A minibinder against a Kleczkowskavirus tail fiber protein

The binder covers a surface of the Kleczkowskavirus tail fiber protein built from beta strands and their adjoining loops, where exposed hydrophobic side chains lie among polar ones. It is a 90-residue helical protein that meets this surface with its N-terminal loop and first two helices. All structures and effects on binding described here are computed, not measured.

Target sequence: MDIQGALFTNQNATGNGNAVSLLSGGQYIFDVAGTFGGTTVKLQRLASDKATWIDVGSDASFTAAGHVLVTLSAGQYRAVSTGGAPAGIYSSLRSAF

Starting binder: SNLKNPALSDDTFNYFQALRKLIKKIGDRDALRRFDRIIMNSTGMTEEEYVKAVEKALESSPSMAKYMKALKGGSPAENVRKLEKIIAAL

This is the structural model for those sequences.
């Protein structure tokens, strides 16, 4: 059974997803599916100021369904949907191994 | 209202990291996997509900039950200090 956290569950509007906590660094899969409607979905990390969310990087960004292996430090993460008219967006982080 | 999982407070995040460190020190890989699953798979919970769910799950773990009894009723910050002492004694 995979260890995973839901970033979006049936997201039907632009906006911020669930915060997911990674208590240890490692390799994870960031995935996104659904009807994008022109939206961009990005993975973000909460900065040390506990207020600013910083894009993880260009590879952790989708305009269509996909998945990517990311190497992440311990911290708190979220997905964000920006632009367009997203419908039924699902996204998760899960341990790669 | 408690809509989506907000980011955890520093005290709670540090508490969960300290719990994880203890589980690793004990060497119970099954408890570690269950713990990591709960930490990552807590959609729609308030921080308080999240802490309660984590503590309840560890209370049911044979290797962790006695430690969870020792932490019962403490704040996250108090429990980090207790866990540091427990870990140092192992």
């Amino acid at each position: 059974m995979d260890i995973q956290g839901a970033l979006f569950t049936n997201q039907n509007a632009t906006g911020n997803g669930n915060a997911v906590s990674l208590l240890s660094g490692g390799q994870y899969i960031f995935d996104v599916a659904g009807t994008f409607g022109g939206t961009t979905v990005k993975l973000q990390r909460l900065a040390s100021d506990k207020a600013t969310w910083i894009d993880v990087g260009s590879d952790a960004s989708f305009t269509a369904a996909g998945h990517v292996l990311v190497t992440l430090s311990a911290g708190q993460y979220r997905a964000v949907s920006t632009g367009g008219a997203p419908a039924g967006i699902y996204s998760s982080l899960r341990s790669a191994f | 209202s408690n809509l989506k999982n907000p980011a955890l407070s520093d005290d709670t995040f540090n508490y969960f990291q300290a719990l994880r460190k203890l589980i690793k020190k004990i060497g119970d890989r099954d408890a570690l996997r269950r713990f990591d699953r709960i930490i990552m798979n807590s959609t729609g919970m308030t921080e308080e509900e999240y802490v309660k769910a984590v503590e309840k799950a560890l209370e049911s773990s044979p290797s962790m039950a006695k430690y969870m009894k020792a932490l019962k009723g403490g704040s996250p910050a108090e429990n980090v200090r207790k866990l540091e002492k427990i870990i140092a004694a192992l």

Each variant is built on, and compared with, the best design so far, the incumbent. Swaps always refer to binder residues.

1. Phe13Met is expected to reduce affinity sharply. From helix 1, the phenyl ring lies against target Ser21, Leu23, Gly75 and Gln76, whereas methionine keeps only Leu23. The binder's N-terminal loop also loses hydrogen bonds to target Gln11, Asn18 and Ala19. A flexible chain probably cannot cover this patch as a flat ring does.

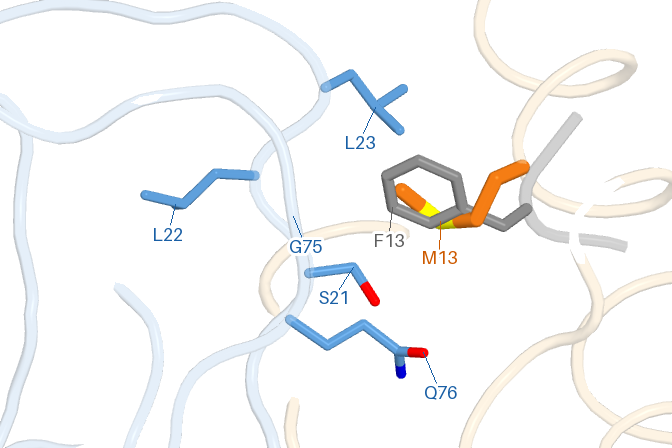
Phe13Met near target Ser21, Leu23, Gly75 and Gln76, with the old side chain gray, the new one orange and target residues blue. Only one of the repeated predictions is pictured each time, with dashes for its possible hydrogen bonds; a bond that most other predictions lack is treated as absent in the text.

2. Arg37Glu leaves predicted affinity about the same. The helix 2 arginine rests against target Met1, while glutamate only grazes Met1 and Ile3. Tolerance of a charge reversal suggests that this position contributes little.

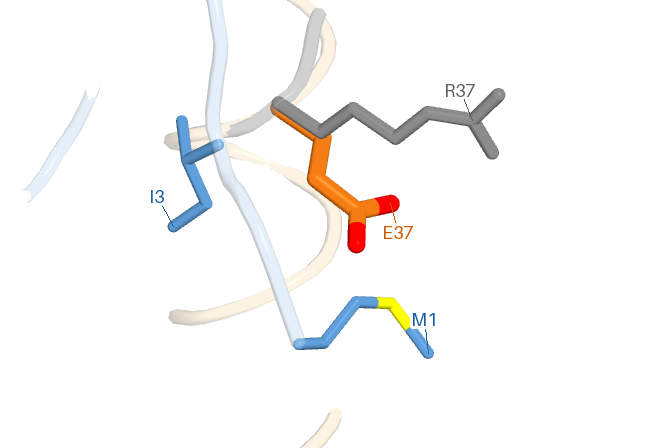
Arg37Glu beside target Met1 and Ile3.

3. Thr43Glu is expected to enhance affinity. In the loop after helix 2, threonine scarcely reaches target Ala6 and Asn18. The longer glutamate hydrogen-bonds to target Thr9 and Asn18, so its reach and accepting oxygens likely explain the gain. This variant becomes the incumbent.

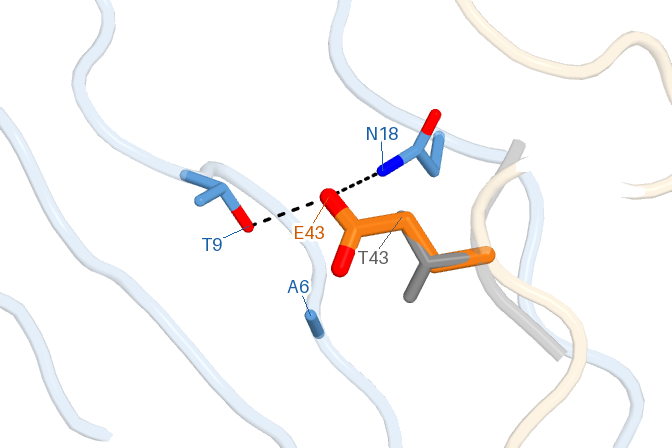
Thr43Glu with target Ala6, Thr9 and Asn18.

4. With Ala7Pro, expected affinity is essentially unchanged. Alanine in the N-terminal loop touches target Trp53, and the proline ring adds Ala19 and Leu46. Meanwhile, binder Arg20 loses a hydrogen bond to target Ser24, which may offset the extra packing. The swap is not kept here.

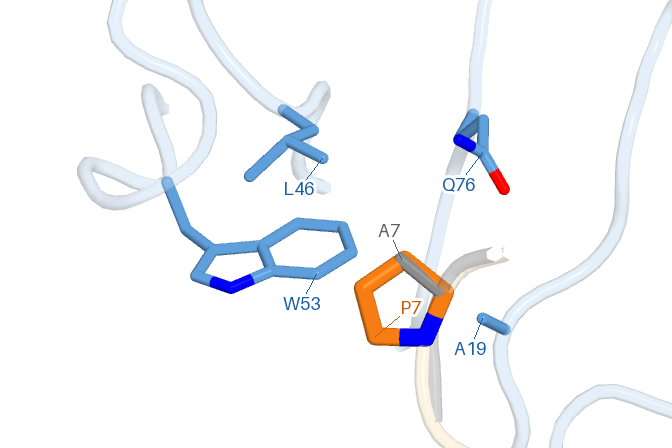
Ala7Pro among target Ala19, Leu46 and Trp53.

5. Arg20His + Arg33Val + Arg37Asn + Met40Lys is expected to reduce affinity greatly. His20 keeps target Leu23 but loses the Ser24 bond, and positions 33 and 37 give up marginal contacts. In helix 2, Met40 had nestled among target Ile3, Gln4, Leu22, Tyr28 and Leu93; lysine merely brushes Gln4. Binder Glu43 also loses its bond to target Asn18. Putting a charge in a largely hydrophobic site is a plausible cause, though it is not tested alone.

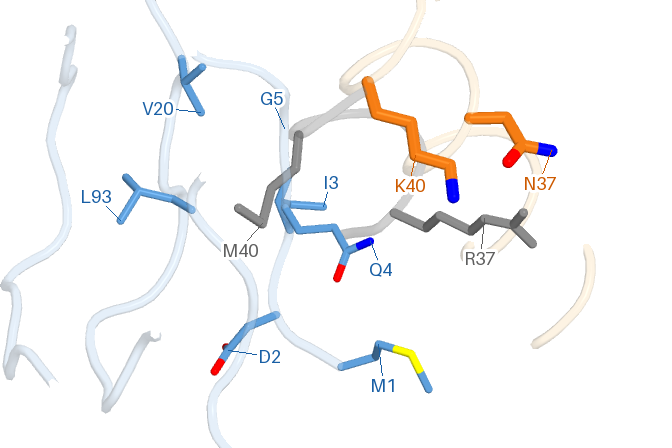
Met40Lys and Arg37Asn near target Met1, Ile3, Gln4 and Leu93.

6. Asn5Thr should enhance affinity, by prediction. This loop position already makes backbone hydrogen bonds to target Asn18 and Ala19. Threonine preserves them and adds a side-chain bond to Asn18, and its beta branch may also steady the loop. The incumbent now carries Thr5 and Glu43.

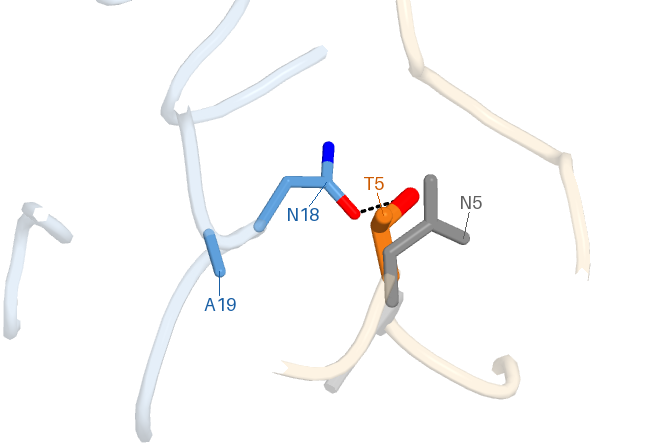
Asn5Thr alongside target Asn18 and Ala19.

7. Gln17Arg makes no appreciable difference to expected affinity. Both side chains reach from helix 1 to hydrogen-bond with the backbone of target Leu23. Arginine also leans against that leucine, apparently to little benefit, so glutamine stays.

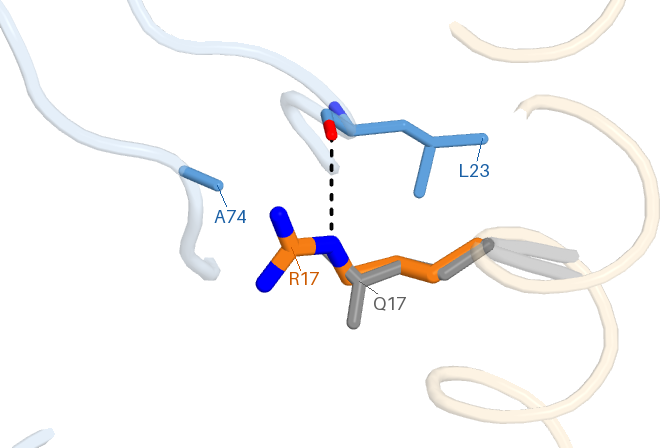
Gln17Arg near target Leu23 and Ala74.

8. A large reduction in affinity is expected from Lys4Pro + Ala7Ile + Phe13Leu + Glu43Asp. Proline cannot make the lysine's hydrogen bond to target Gln11, and Ile7 trades Trp53 for Leu46 and Lys50. Leu13 hardly meets the target, and the shorter Asp43 loses Thr9 and Asn18. The loop rearranges too, with binder Thr5 giving up its original backbone bonds as others form. With so much disturbed, no single swap can be blamed.

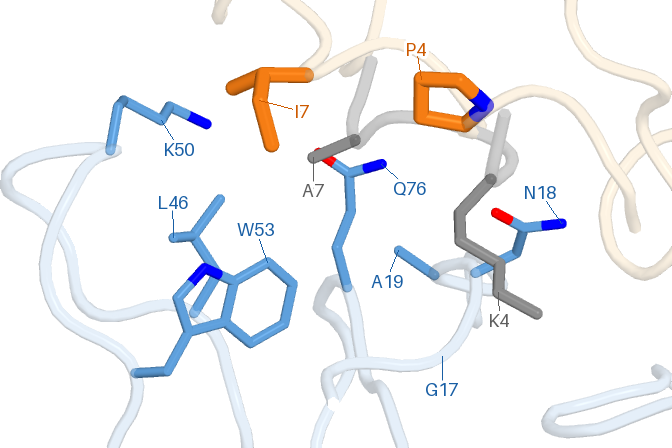
Ala7Ile and Lys4Pro near target Asn18, Leu46, Lys50 and Trp53.

9. Ala7Leu + Phe16Tyr + Phe35Leu + Ser42Lys is likewise expected to reduce affinity severely. The variant cannot be placed reliably on the target, so its contacts are unknown. In the incumbent, Ala7 touches target Trp53, both phenylalanines meet Leu23, and Ser42 skims Ala19. Disturbing the hydrophobic cover over Leu23 or crowding the loop could each contribute.

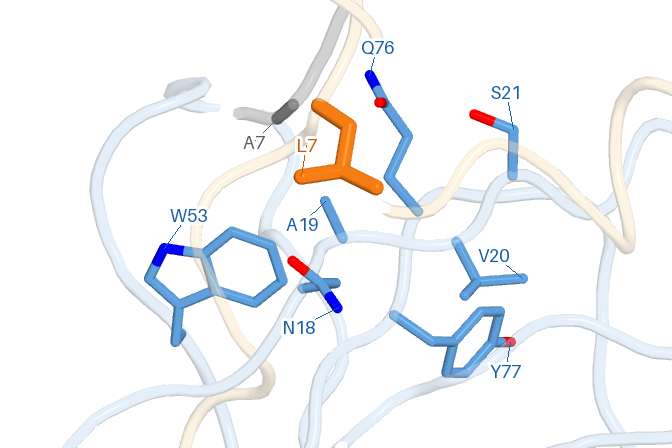
Ala7Leu near target Ala19, Trp53 and Gln76, with the variant laid onto the incumbent's pose.

10. For Ala7Pro + Leu8Ile + Ala18Gln + Ala70Leu, the expectation is enhanced affinity. Pro7 again spans target Ala19, Leu46 and Trp53, and Ile8 retains the backbone bond to Gln76. Positions 18 and 70, in helices 1 and 4, make no lasting target contact. Elsewhere, binder Phe13 gains target Leu22 and Gln17 settles against Leu23, suggesting a snugger helix 1. Proline alone was neutral earlier, so the credit stays with the combination, and all four swaps enter the incumbent.

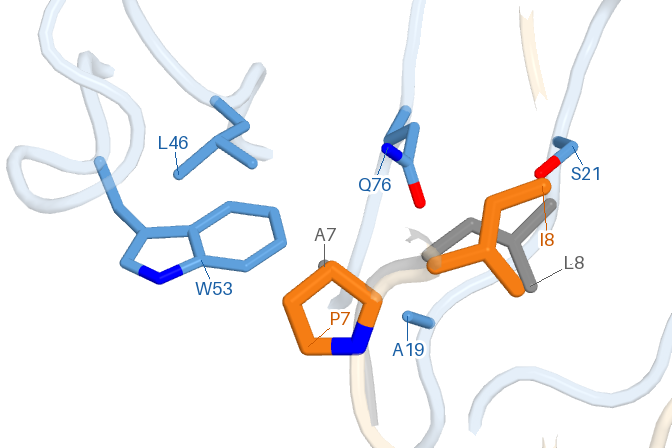
Ala7Pro and Leu8Ile near target Ala19, Leu46, Trp53 and Gln76.

11. Ile8Val holds expected affinity roughly level. The bond to target Gln76 comes from the backbone and survives the smaller side chain. The contacts just gained by binder Phe13 and Gln17 disappear, which argues against their being decisive. Ile8 is retained.

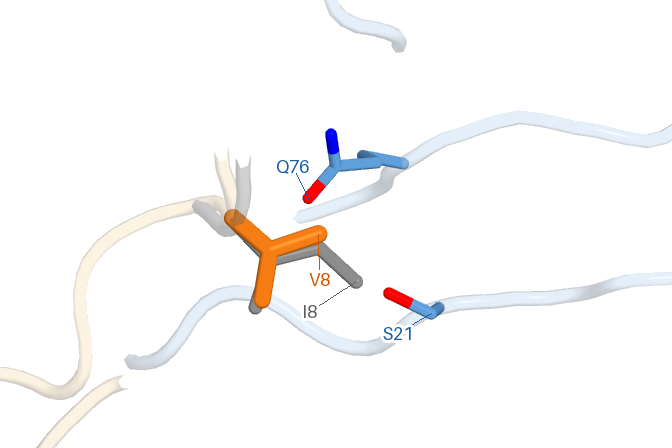
Ile8Val beside target Ser21 and Gln76.

12. Lys4Arg + Ile8Leu + Arg37Glu + Met40Leu is expected to reduce affinity substantially. Arg4 keeps the bond to target Gln11 and adds one to the Asn16 backbone, Leu8 keeps Gln76, and Glu37 lies against Ile3. Leu40 still meets target Ile3, Gln4 and Gly5 but falls short of Leu22 and Leu93. That lost depth is the clearest suspect, although the other swaps cannot be excluded.

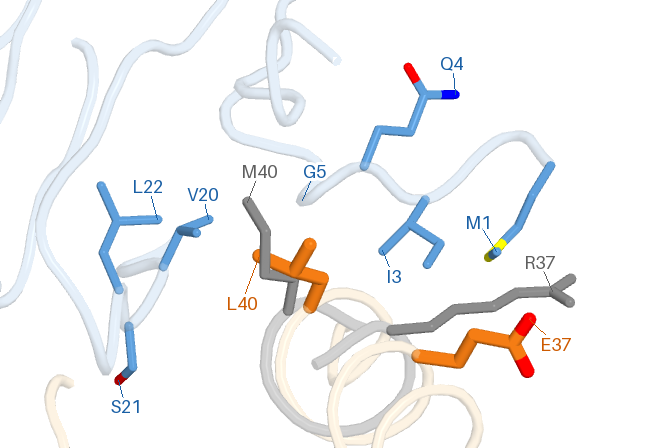
Met40Leu and Arg37Glu near target Ile3, Gln4, Gly5 and Leu22.

13. Lys4His + Pro7Ile + Phe13Leu + Phe16Leu brings a steep reduction in expected affinity. No dependable binding mode emerges. The swaps replace the partners of target Gln11 and Trp53 and take two aromatic rings away from Leu23, possibly weakening the loop and helix 1 together.

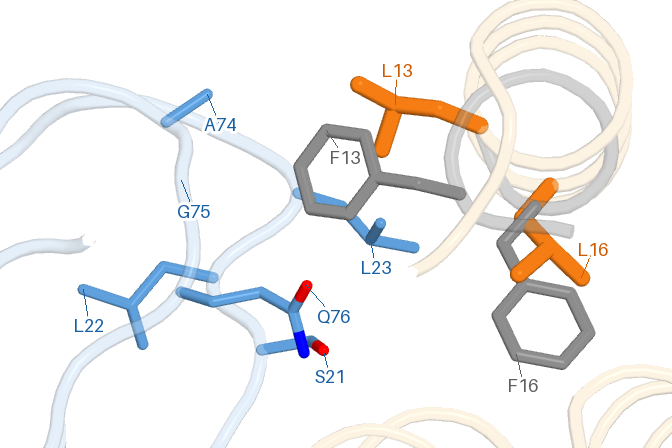
Phe13Leu and Phe16Leu near target Ser21, Leu22, Leu23 and Gln76.

14. Affinity is expected to be much reduced by Ile8Lys + Phe13Leu + Arg20Val + Glu43Lys. The variant's position on the target is uncertain. In the incumbent, Ile8 bonds through its backbone to target Gln76, Phe13 and Arg20 flank Leu23, and Glu43 bonds to Thr9. Losing the ring and exchanging a hydrogen-bond acceptor for a donor at 43 may both matter.

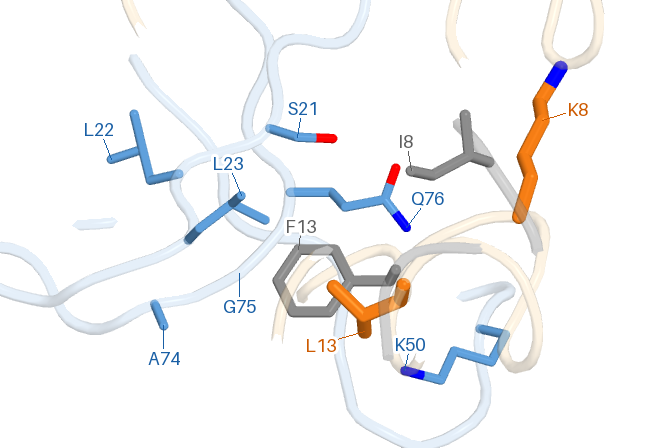
Phe13Leu and Ile8Lys near target Ser21, Leu23 and Gln76, with the variant laid onto the incumbent's pose.

15. Pro7His + Phe16Ile + Gln17Tyr + Ser42Ala is expected to reduce affinity heavily, and again the modelled complex is unreliable. Histidine may be too bulky for the proline's place by target Trp53, while the swaps at 16 and 17 alter both packing and hydrogen bonding at Leu23. Ser42 had only a glancing contact with target Ala19. The individual effects cannot be separated.

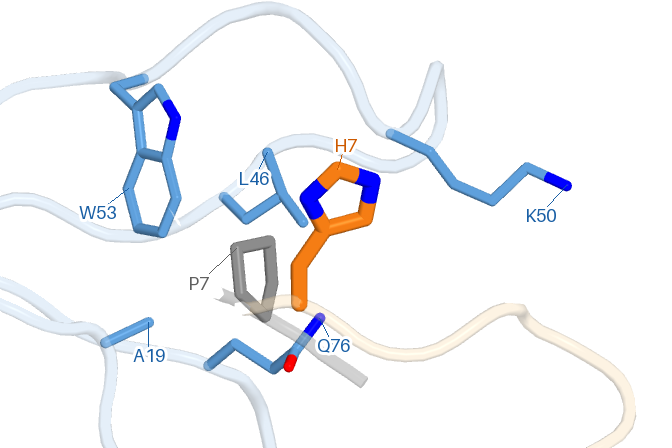
Pro7His near target Ala19, Leu46 and Trp53.

16. Phe13Asn is expected to reduce affinity. The small polar amide only grazes target Leu23, vacating the patch from Ser21 to Leu23 and across Gly75 and Gln76. Binder Asp10 loses packing against target Lys50, and Asp36 and Met40 lose Ile3, though Glu43 gains Ala6. As with methionine, the effects spread, suggesting that the ring helps seat the whole binder.

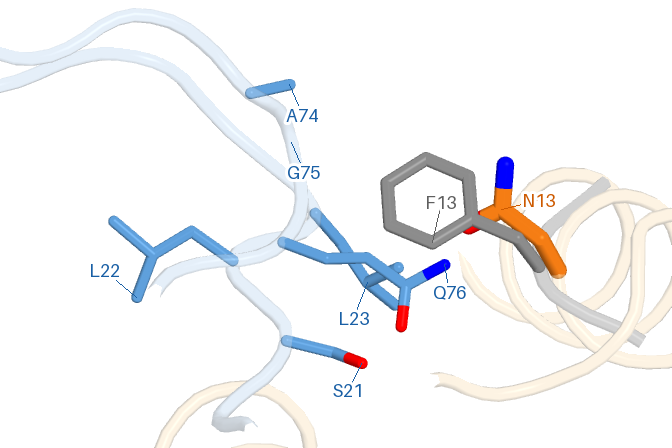
Phe13Asn near target Ser21, Leu23, Gly75 and Gln76.

The best design is variant 10, which carries Asn5Thr + Ala7Pro + Leu8Ile + Ala18Gln + Thr43Glu + Ala70Leu. Its interface is confidently modelled, and its expected affinity is far above that of the starting binder.

Final binder: SNLKTPPISDDTFNYFQQLRKLIKKIGDRDALRRFDRIIMNSEGMTEEEYVKAVEKALESSPSMAKYMKLLKGGSPAENVRKLEKIIAAL

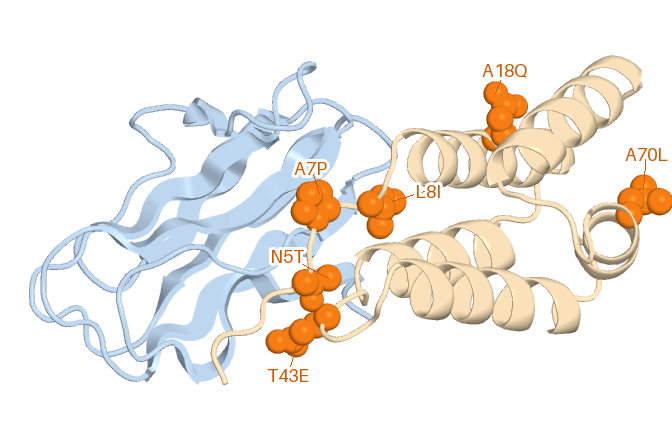
The final complex, with the target pale blue, the binder pale orange and side chains that differ from the start as orange spheres.

For this target, the predictions favor hydrophobic cover around Leu23, with binder Phe13 at its heart and Phe16, Phe35 and Ile39 alongside. A long, uncharged Met40 reaching target Leu22 and Leu93 also appears valuable, though the evidence comes only from combined swaps. Around this core, they favor Thr5 bonding to target Asn18 and Ala19, a long acceptor such as Glu43 for Thr9, and a compact alanine or proline at 7 against Trp53. Binder Lys4 bonding to target Gln11 and the salt bridge from binder Asp10 to target Lys50 persist, but neither is tested alone. Positions 8, 17 and 37 tolerate some change. The clearest thing to avoid is losing the ring at 13; shortening or charging position 40 and altering several established contacts at once also accompany poor predictions.